Engineer: The target is an ASCH domain-containing protein from Bacteroidales. The site lies mostly on its strands, with some loop residues, and the binder is a nanobody, numbered sequentially along its chain.

Target sequence: MEKLVTIIDQLPLASRPYTAQDGTQKVFNSRGFILSDGIDEFYAEMTGDMAVAAGEYDTGVWHKVQGYMRQRSFQDKNGVTRYENQIFITKLI

Starting binder: QLQLVESGGGLVQAGGSMRLSCAASRNSGIYEMGWHRQAPGKQRELVAKIFVGRTYYADSVKGRFTISRDNTKNTVYLQMNSLKVEDTAVYYCAARETGFAGDYWGQGTQVTVSS

The two are predicted to dock like this:
């Protein structure tokens, strides 16, 4: 999907270690963005090397965001697995 | 790992005011904070949340409660005015963090409004 947006907030890089299935130690990098299309605001997430390399974007201009939606699972307070959809950024111009 | 600690609850007379606070253990990547409450025998319900600079309130508290956030302290506040007996509940802080799905929850703080 592709959308014209303004950037309301660019959140700090979050880096979290994890163990991959092959036993290697890896780092999960992510950076959140609060975007607006002029009507609604929404959260979108940049991951991996793009998140690490991202500088600060100009909040005073319109940007083009390209991305996709992916389901993410979590456990609720009662231990029940829940699902929500999240927007992931593949390009921010 | 994100920890949320509520404070400021207690006993208050109807018509009175109370301020709740919730402090987060770290400041990185929290993009939404809010308050929920659960009265005895009832389901937990959203009271107020703050998403960036936008605030959202349950109809039952609109005009009486104000949510605010101090991003420098990763602290969210709930100012509760004109309290009613029906506001009696355990109030829970909630937050959403970059890279994780779902909400983080605090332990809750009791608010009791006496007539």
């Amino acid at each position: 999907m592709e959308k014209l947006v303004t950037i309301i907030d660019q959140l700090p890089l979050a880096s979290r270690p994890y163990t991959a299935q092959d036993g290697t130690q890896k780092v999960f990098n992510s950076r959140g963005f609060i975007l607006s299309d002029g009507i609604d605001e929404f959260y979108a997430e940049m991951t991996g090397d793009m998140a690490v390399a991202a500088g600060e974007y100009d909040t005073g201009v319109w940007h083009k965001v390209q991305g996709y939606m992916r389901q993410r699972s979590f456990q609720d307070k009662n231990g029940v697995t829940r699902y929500e959809n999240q927007i992931f950024i593949t390009k921010l111009i | 790992q994100l920890q949320l600690v509520e404070s400021g609850g207690g006993l208050v007379q109807a018509g009175g005011s109370m301020r709740l606070s919730c402090a987060a253990s770290r400041n990185s990547g929290i993009y939404e904070m809010g308050w929920h409450r659960q009265a005895p025998g009832k389901q937990r319900e959203l009271v107020a949340k703050i998403f960036v600079g936008r605030t959202y309130y349950a109809d039952s508290v609109k005009g009486r409660f104000t949510i605010s956030r101090d991003n420098t302290k990763n602290t969210v506040y709930l100012q509760m005015n004109s309290l009613k007996v029906e506001d009696t509940a355990v109030y829970y802080c909630a937050a959403r963090e970059t890279g994780f799905a779902g909400d983080y929850w605090g332990q809750g703080t009791q608010v009791t409004v006496s007539s």

Analyst: Every structure and outcome here is predicted, and none is measured. Each trial alters the best binder so far, the template, and is compared with it.

Engineer: In CDR2, Arg54 lies against target Glu41 and forms a salt bridge with it. Does arginine 54 to tyrosine reduce affinity?

Analyst: Yes, predicted affinity decreases, so the template stays. No reliable pose emerges, but a neutral ring cannot replace the charge pairing, which may explain the loss.

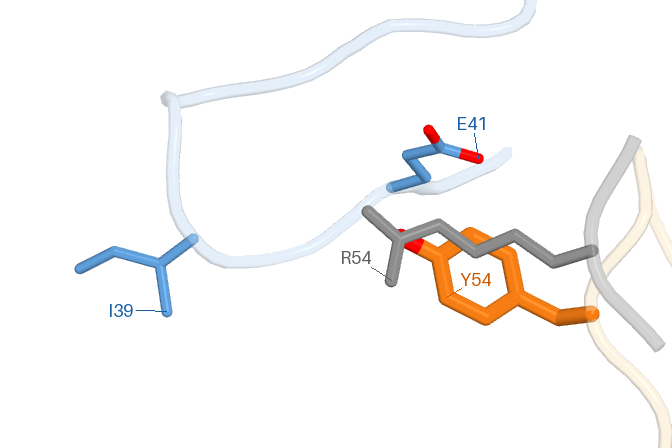
Arginine 54 to tyrosine, with the old side chain gray, the new one orange, and target Ile39 and Glu41 blue. Dashes in these pictures mark polar contacts in a single prediction; some don't hold up in repeat predictions, and the text doesn't count them.

Engineer: In CDR3, Phe100 rests on target Arg16, and the Gly102 backbone hydrogen-bonds to target Glu84. How do phenylalanine 100 to aspartate and glycine 102 to leucine affect recognition?

Analyst: Predicted recognition suffers badly, with no dependable pose. Lost packing at 100 or crowding at 102 could be responsible.

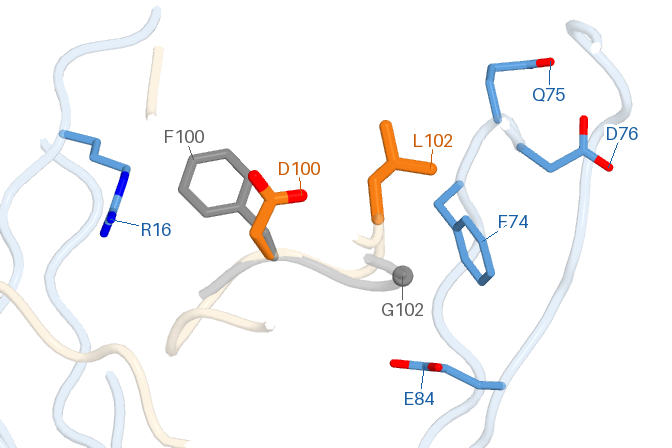
Phenylalanine 100 to aspartate and glycine 102 to leucine, overlaid on the template's pose near target Arg16 and Glu84.

Engineer: Arg26 in CDR1 has no lasting target contact, while the Gly99 backbone in CDR3 hydrogen-bonds to target Glu45. Do arginine 26 to tryptophan and glycine 99 to lysine help or hurt?

Analyst: They hurt greatly in the prediction, leaving the binder's placement uncertain. Position 99 is the likelier cause, being at the interface, but this pair cannot prove it.

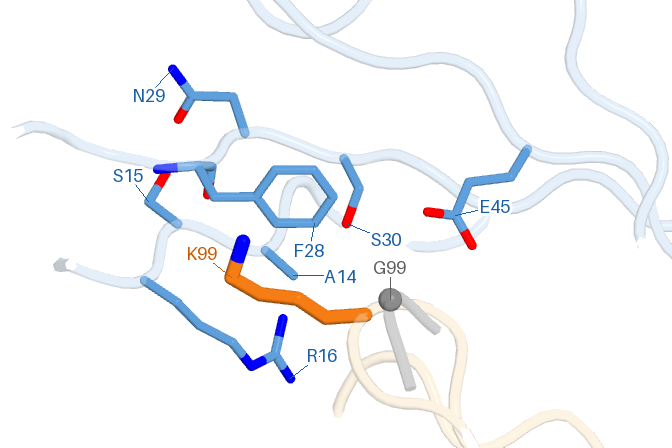
Glycine 99 to lysine, overlaid on the template's pose near target Arg16, Phe28 and Glu45.

Engineer: Val52 in CDR2 touches target Ile34, and Ala101 in CDR3 meets target Arg72, Phe74 and Glu84. What happens to affinity with valine 52 to leucine and alanine 101 to proline?

Analyst: Computed affinity falls sharply, and no pose is convincing. Leucine may be too large, or proline may strain the loop.

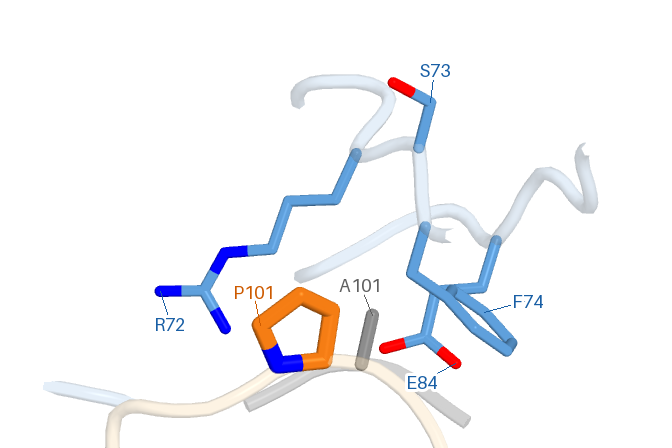
Alanine 101 to proline beside target Arg72, Phe74 and Glu84.

Engineer: Would phenylalanine 100 to leucine, replacing the ring against target Arg16, tighten or loosen the grip?

Analyst: Tighten it, by prediction, and this becomes the template. Leu100 still rests on Arg16 and adds a backbone hydrogen bond to target Arg72, while binder Thr98 gains contact with target Ala14. A smaller hydrophobic side chain may let the loop settle better.

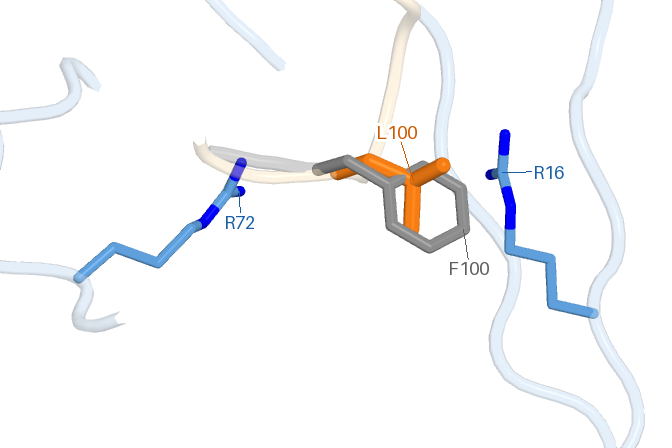
Phenylalanine 100 to leucine beside target Arg16 and Arg72.

Engineer: Tyr31 in CDR1 touches target Leu11 and Tyr43, and Phe51 in CDR2 covers target Ile34, Glu41, Phe42 and Tyr43. Do tyrosine 31 to histidine and phenylalanine 51 to serine reduce affinity?

Analyst: Yes, modelled affinity drops steeply. The new contacts are uncertain, but smaller, more polar residues probably cover this largely hydrophobic patch poorly.

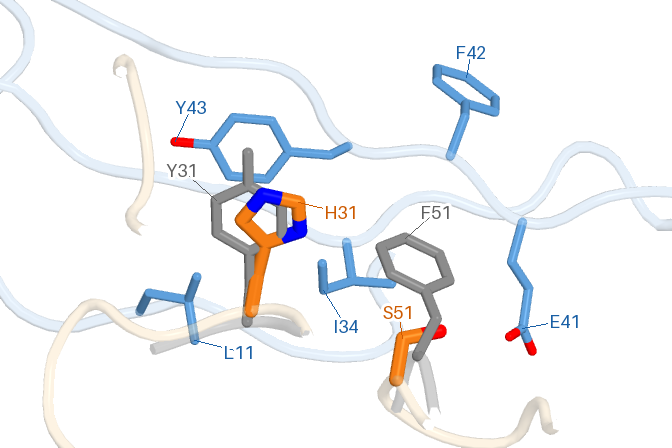
Tyrosine 31 to histidine and phenylalanine 51 to serine, overlaid on the template's pose near target Leu11, Ile34 and Tyr43.

Engineer: Thr98 in CDR3 sits against target Ala14, Ser30 and Arg31, with a backbone hydrogen bond to target Arg16. Can you explain the effect of threonine 98 to alanine on recognition?

Analyst: Recognition is predicted to suffer, so threonine stays. Ala98 keeps the backbone bond and touches target Tyr43, to which the binder's Gly99 backbone now hydrogen-bonds. Those gains apparently fail to offset losing threonine's packing and the contact between binder Ala101 and target Glu84.

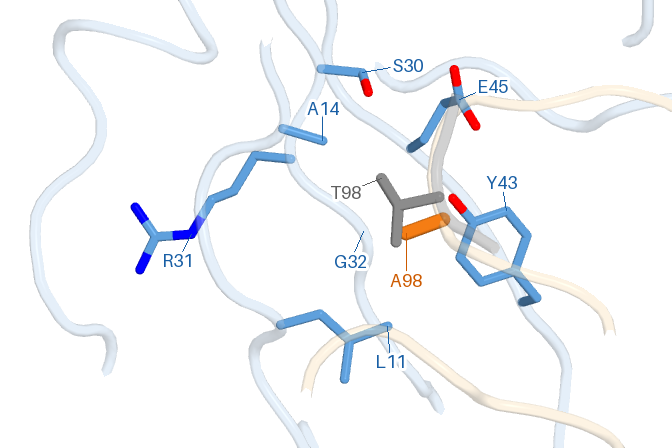
Threonine 98 to alanine among target Ala14, Ser30, Arg31 and Tyr43.

Engineer: Take tyrosine 31 to valine with phenylalanine 51 to isoleucine, replacing the rings over target Leu11, Ile34 and Tyr43. Does that help or hurt?

Analyst: It hurts predicted binding severely, and no clear pose remains. Both replacements are hydrophobic, suggesting that the patch also needs the reach or flat shape of at least one ring.

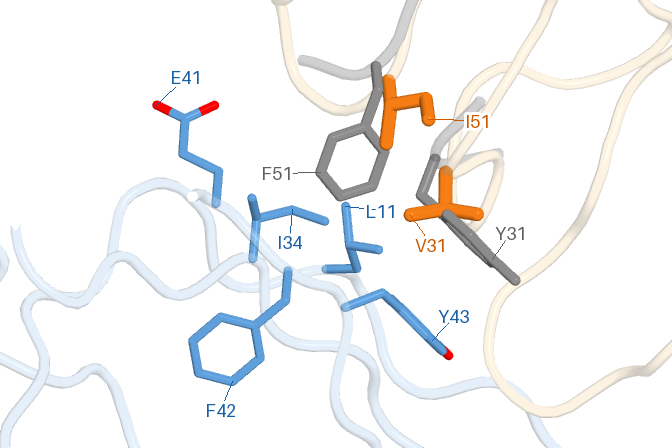
Tyrosine 31 to valine and phenylalanine 51 to isoleucine, overlaid on the template's pose near target Leu11, Ile34 and Tyr43.

Engineer: Val52 contacts target Ile34, and Ala101 contacts target Arg72, Phe74 and Glu84. What happens to affinity with valine 52 to serine and alanine 101 to proline?

Analyst: Predicted affinity rises, and both enter the template. Ser52 keeps the Ile34 contact and adds a hydrogen bond to target Glu41. Pro101 touches the same residues as alanine and may stiffen the loop. Either could supply the gain. Proline is evidently tolerated, which casts suspicion on Leu52 in the earlier pairing, although that template also differed at 100.

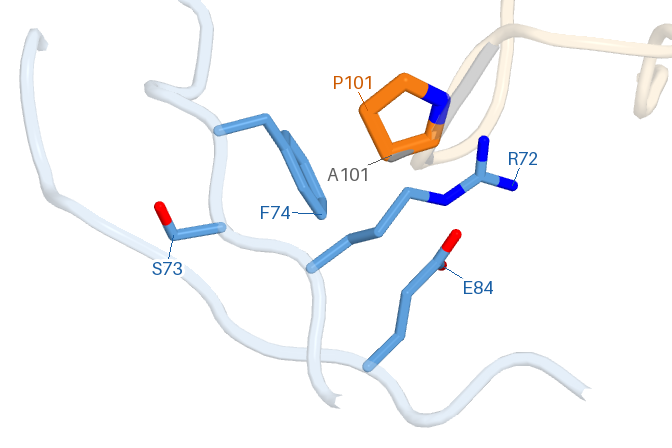
Alanine 101 to proline beside target Arg72, Ser73, Phe74 and Glu84.

Engineer: Tyr56 in CDR2 makes no consistent target contact, and Glu97 in CDR3 forms a salt bridge with target Arg16. Would tyrosine 56 to serine and glutamate 97 to valine tighten or loosen the grip?

Analyst: They are expected to tighten it, and both are carried forward. Ser56 also lacks a regular partner, and Val97 only grazes Arg16. The contacts do not explain the gain, but that salt bridge appears dispensable.

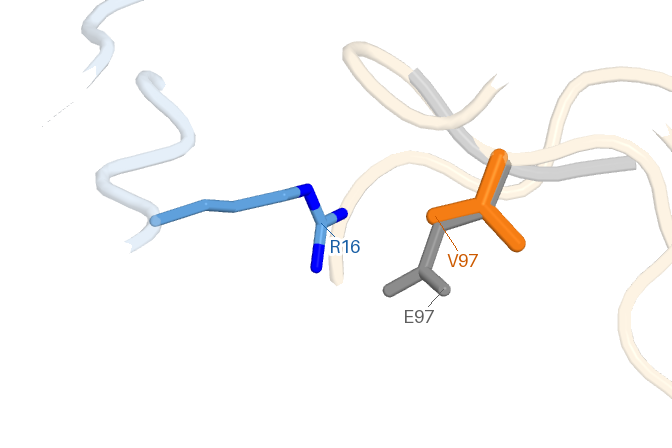
Glutamate 97 to valine beside target Arg16.

Engineer: Phe51 covers the patch around target Ile34 and Tyr43. Arg96 in CDR3 forms a salt bridge with target Glu84, near the like charge of target Arg72. What would you expect phenylalanine 51 to leucine and arginine 96 to tryptophan to do to binding?

Analyst: Probably weaken it greatly, and the predicted pose is unreliable. Losing the ring at 51, the salt bridge or both may outweigh any relief from charge repulsion.

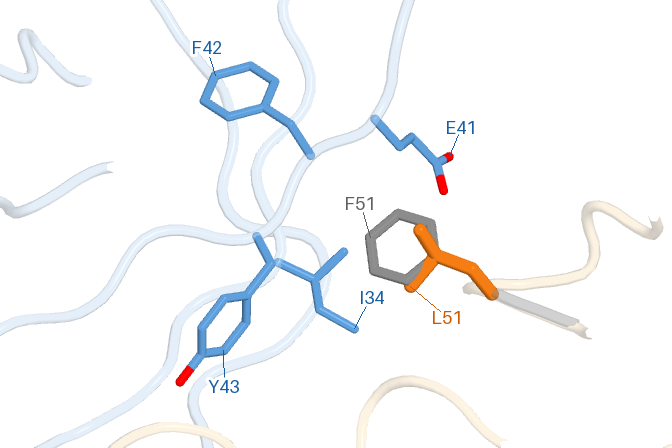
Phenylalanine 51 to leucine, overlaid on the template's pose near target Ile34, Phe42 and Tyr43.

Engineer: Thr98 now nestles against target Ala14, Ser30 and Arg31 and hydrogen-bonds to target Tyr43 and Arg16. Leu100 leans on that same arginine. Do threonine 98 to leucine and leucine 100 to glutamate reduce affinity?

Analyst: Yes, computed affinity decreases markedly, with no settled pose. Leucine lacks threonine's hydroxyl and may crowd its neighbours. Neither acidic residue tried at 100 rescues its variant despite the nearby arginine, though neither is tested alone.

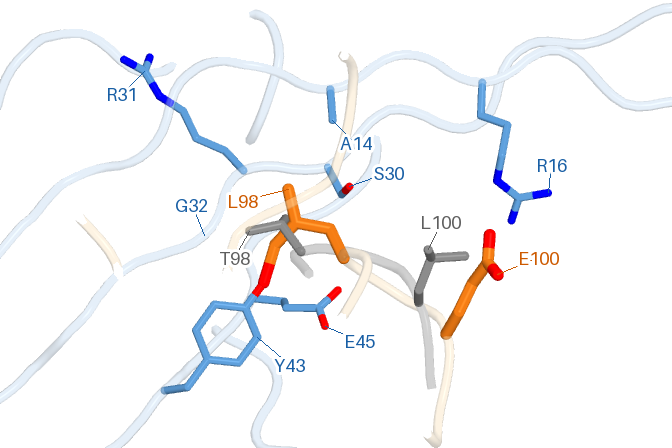
Threonine 98 to leucine and leucine 100 to glutamate near target Arg16, Ser30 and Tyr43.

Engineer: Thr98 has those same partners, and the Gly102 backbone bonds to target Glu84. How does recognition respond to threonine 98 to isoleucine with glycine 102 to arginine?

Analyst: Modelled recognition suffers heavily, and contacts cannot be assigned. Isoleucine keeps threonine's branching but not its hydroxyl, while arginine may distort the backbone at 102. Either could be at fault.

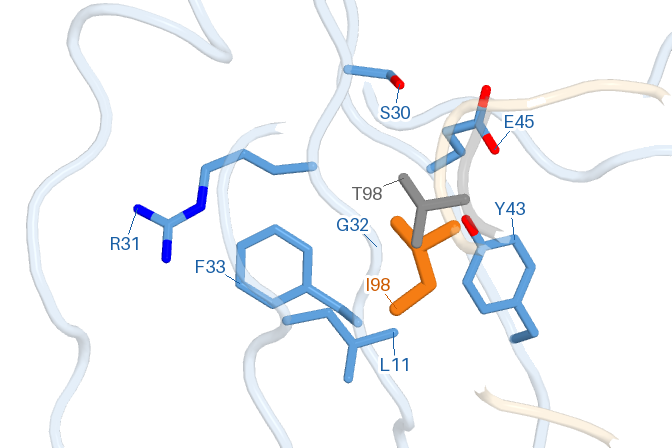
Threonine 98 to isoleucine, overlaid on the template's pose near target Ser30, Arg31 and Tyr43.

Engineer: Tyr31 lies against target Leu11 and Tyr43. Does tyrosine 31 to isoleucine alone help or hurt?

Analyst: It hurts predicted binding greatly, leaving no trustworthy pose. This isolates position 31, where a branched aliphatic side chain apparently cannot replace tyrosine's broad ring.

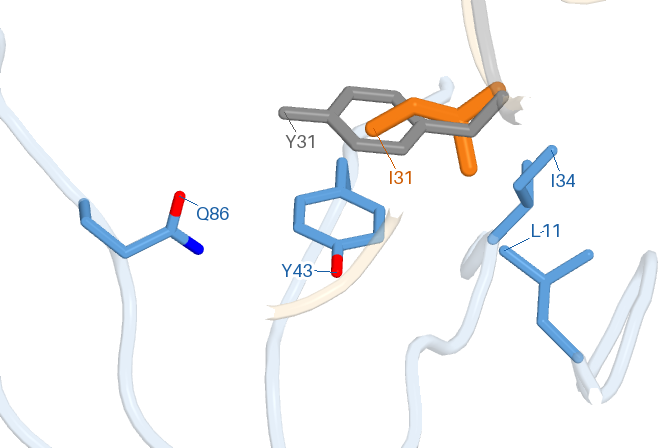
Tyrosine 31 to isoleucine, overlaid on the template's pose near target Leu11 and Tyr43.

Engineer: Gly99 bonds through its backbone to target Glu45. What happens to affinity with glycine 99 to arginine?

Analyst: Predicted affinity falls a long way, despite the chance of pairing with Glu45. The pose is uncertain, but the result echoes the lysine variant and suggests that this position lacks room or needs glycine's backbone freedom.

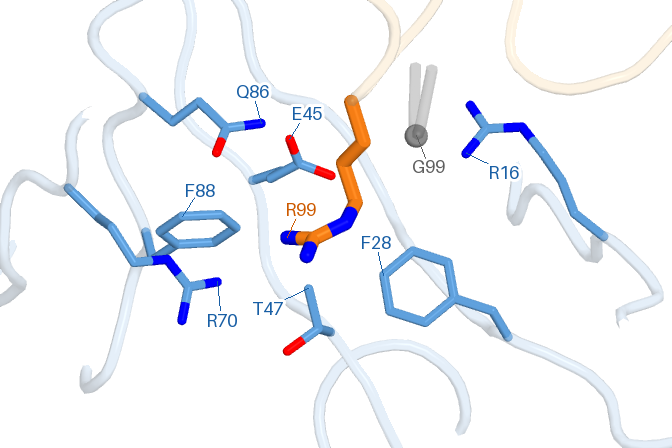
Glycine 99 to arginine among target Arg16, Phe28, Glu45 and Arg70.

Engineer: Tyr31 and Phe51 share the patch around target Leu11, Ile34 and Tyr43. Would tyrosine 31 to valine and phenylalanine 51 to methionine tighten or loosen the grip?

Analyst: Loosen it drastically, by prediction, with no clear placement. Losing Tyr31 could be enough to explain this, so it says little about methionine itself.

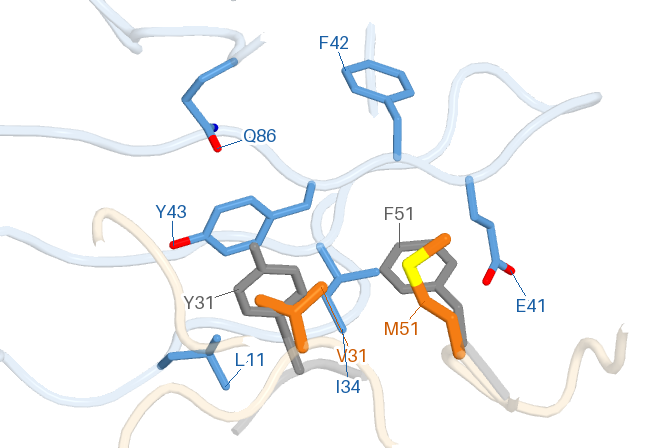
Tyrosine 31 to valine and phenylalanine 51 to methionine, overlaid on the template's pose near target Leu11, Ile34 and Tyr43.

Engineer: Ser52 touches target Ile34 and hydrogen-bonds to target Glu41. Arg54 now lies along target Asp40 and Glu41 and bonds to the backbone of target Ile39. What should serine 52 to arginine and arginine 54 to leucine do to binding, if anything?

Analyst: They are expected to weaken it severely. No pose is dependable, but the likely cost is disrupted hydrogen bonding along this acidic edge, perhaps with crowding at 52.

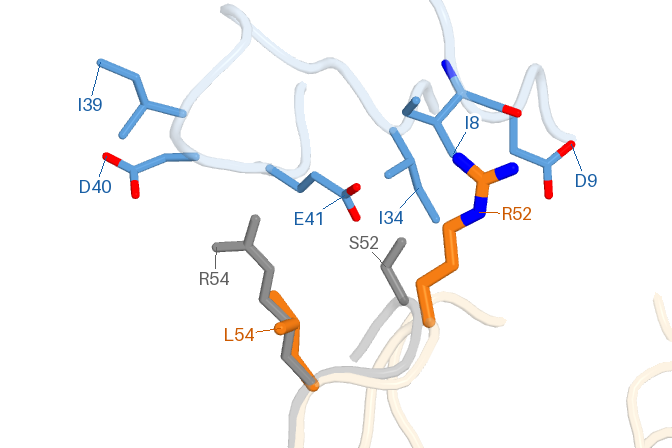
Serine 52 to arginine and arginine 54 to leucine near target Ile34, Ile39, Asp40 and Glu41.

Engineer: Gly102 makes its backbone hydrogen bond to target Glu84. Does glycine 102 to asparagine reduce affinity?

Analyst: Yes, predicted affinity decreases sharply, and the pose is unresolved. Together with the leucine and arginine variants, this suggests that a side chain here crowds the interface or disfavours the required backbone shape.

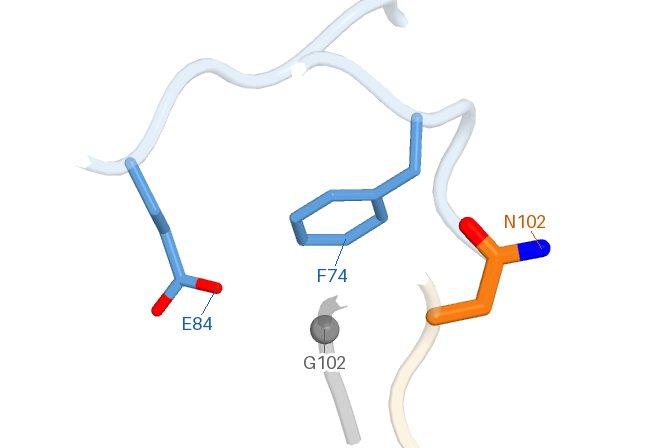
Glycine 102 to asparagine beside target Phe74 and Glu84.

Engineer: Which design is best overall?

Analyst: The template carrying valine 52 to serine, tyrosine 56 to serine, glutamate 97 to valine, phenylalanine 100 to leucine and alanine 101 to proline. It is predicted to be far better than the start, with moderate confidence in its interface.

Its sequence is: QLQLVESGGGLVQAGGSMRLSCAASRNSGIYEMGWHRQAPGKQRELVAKIFSGRTSYADSVKGRFTISRDNTKNTVYLQMNSLKVEDTAVYYCAARVTGLPGDYWGQGTQVTVSS

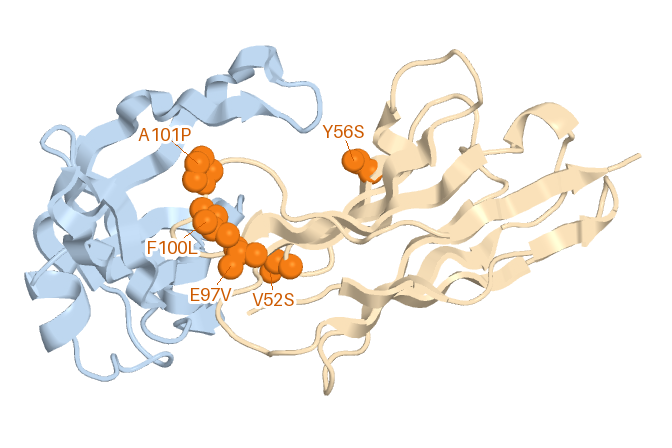
The whole final complex, with the target pale blue, the binder pale orange and side chains that differ from the start as orange spheres.

Engineer: What does this target want from a binder?

Analyst: The predictions favor aromatic rings at binder positions 31 and 51, over target Leu11, Ile34 and Tyr43. The evidence is firmer for Tyr31, since Phe51 is never changed alone. Beside target Glu41, they favor a small polar residue at 52 and arginine at 54.

In CDR3, they favor threonine at 98 for compact packing and hydrogen bonding, and glycines at 99 and 102, whose backbones bond to target Glu45 and Glu84. Leucine at 100 suits target Arg16, proline at 101 fits against target Arg72 and Phe74, and arginine at 96 pairs with Glu84, though the last two positions are only changed alongside others.

They argue against trading the rings for aliphatic or small polar residues, resizing Thr98, or adding side chains at 99 and 102, even where an opposite charge on the target looks inviting.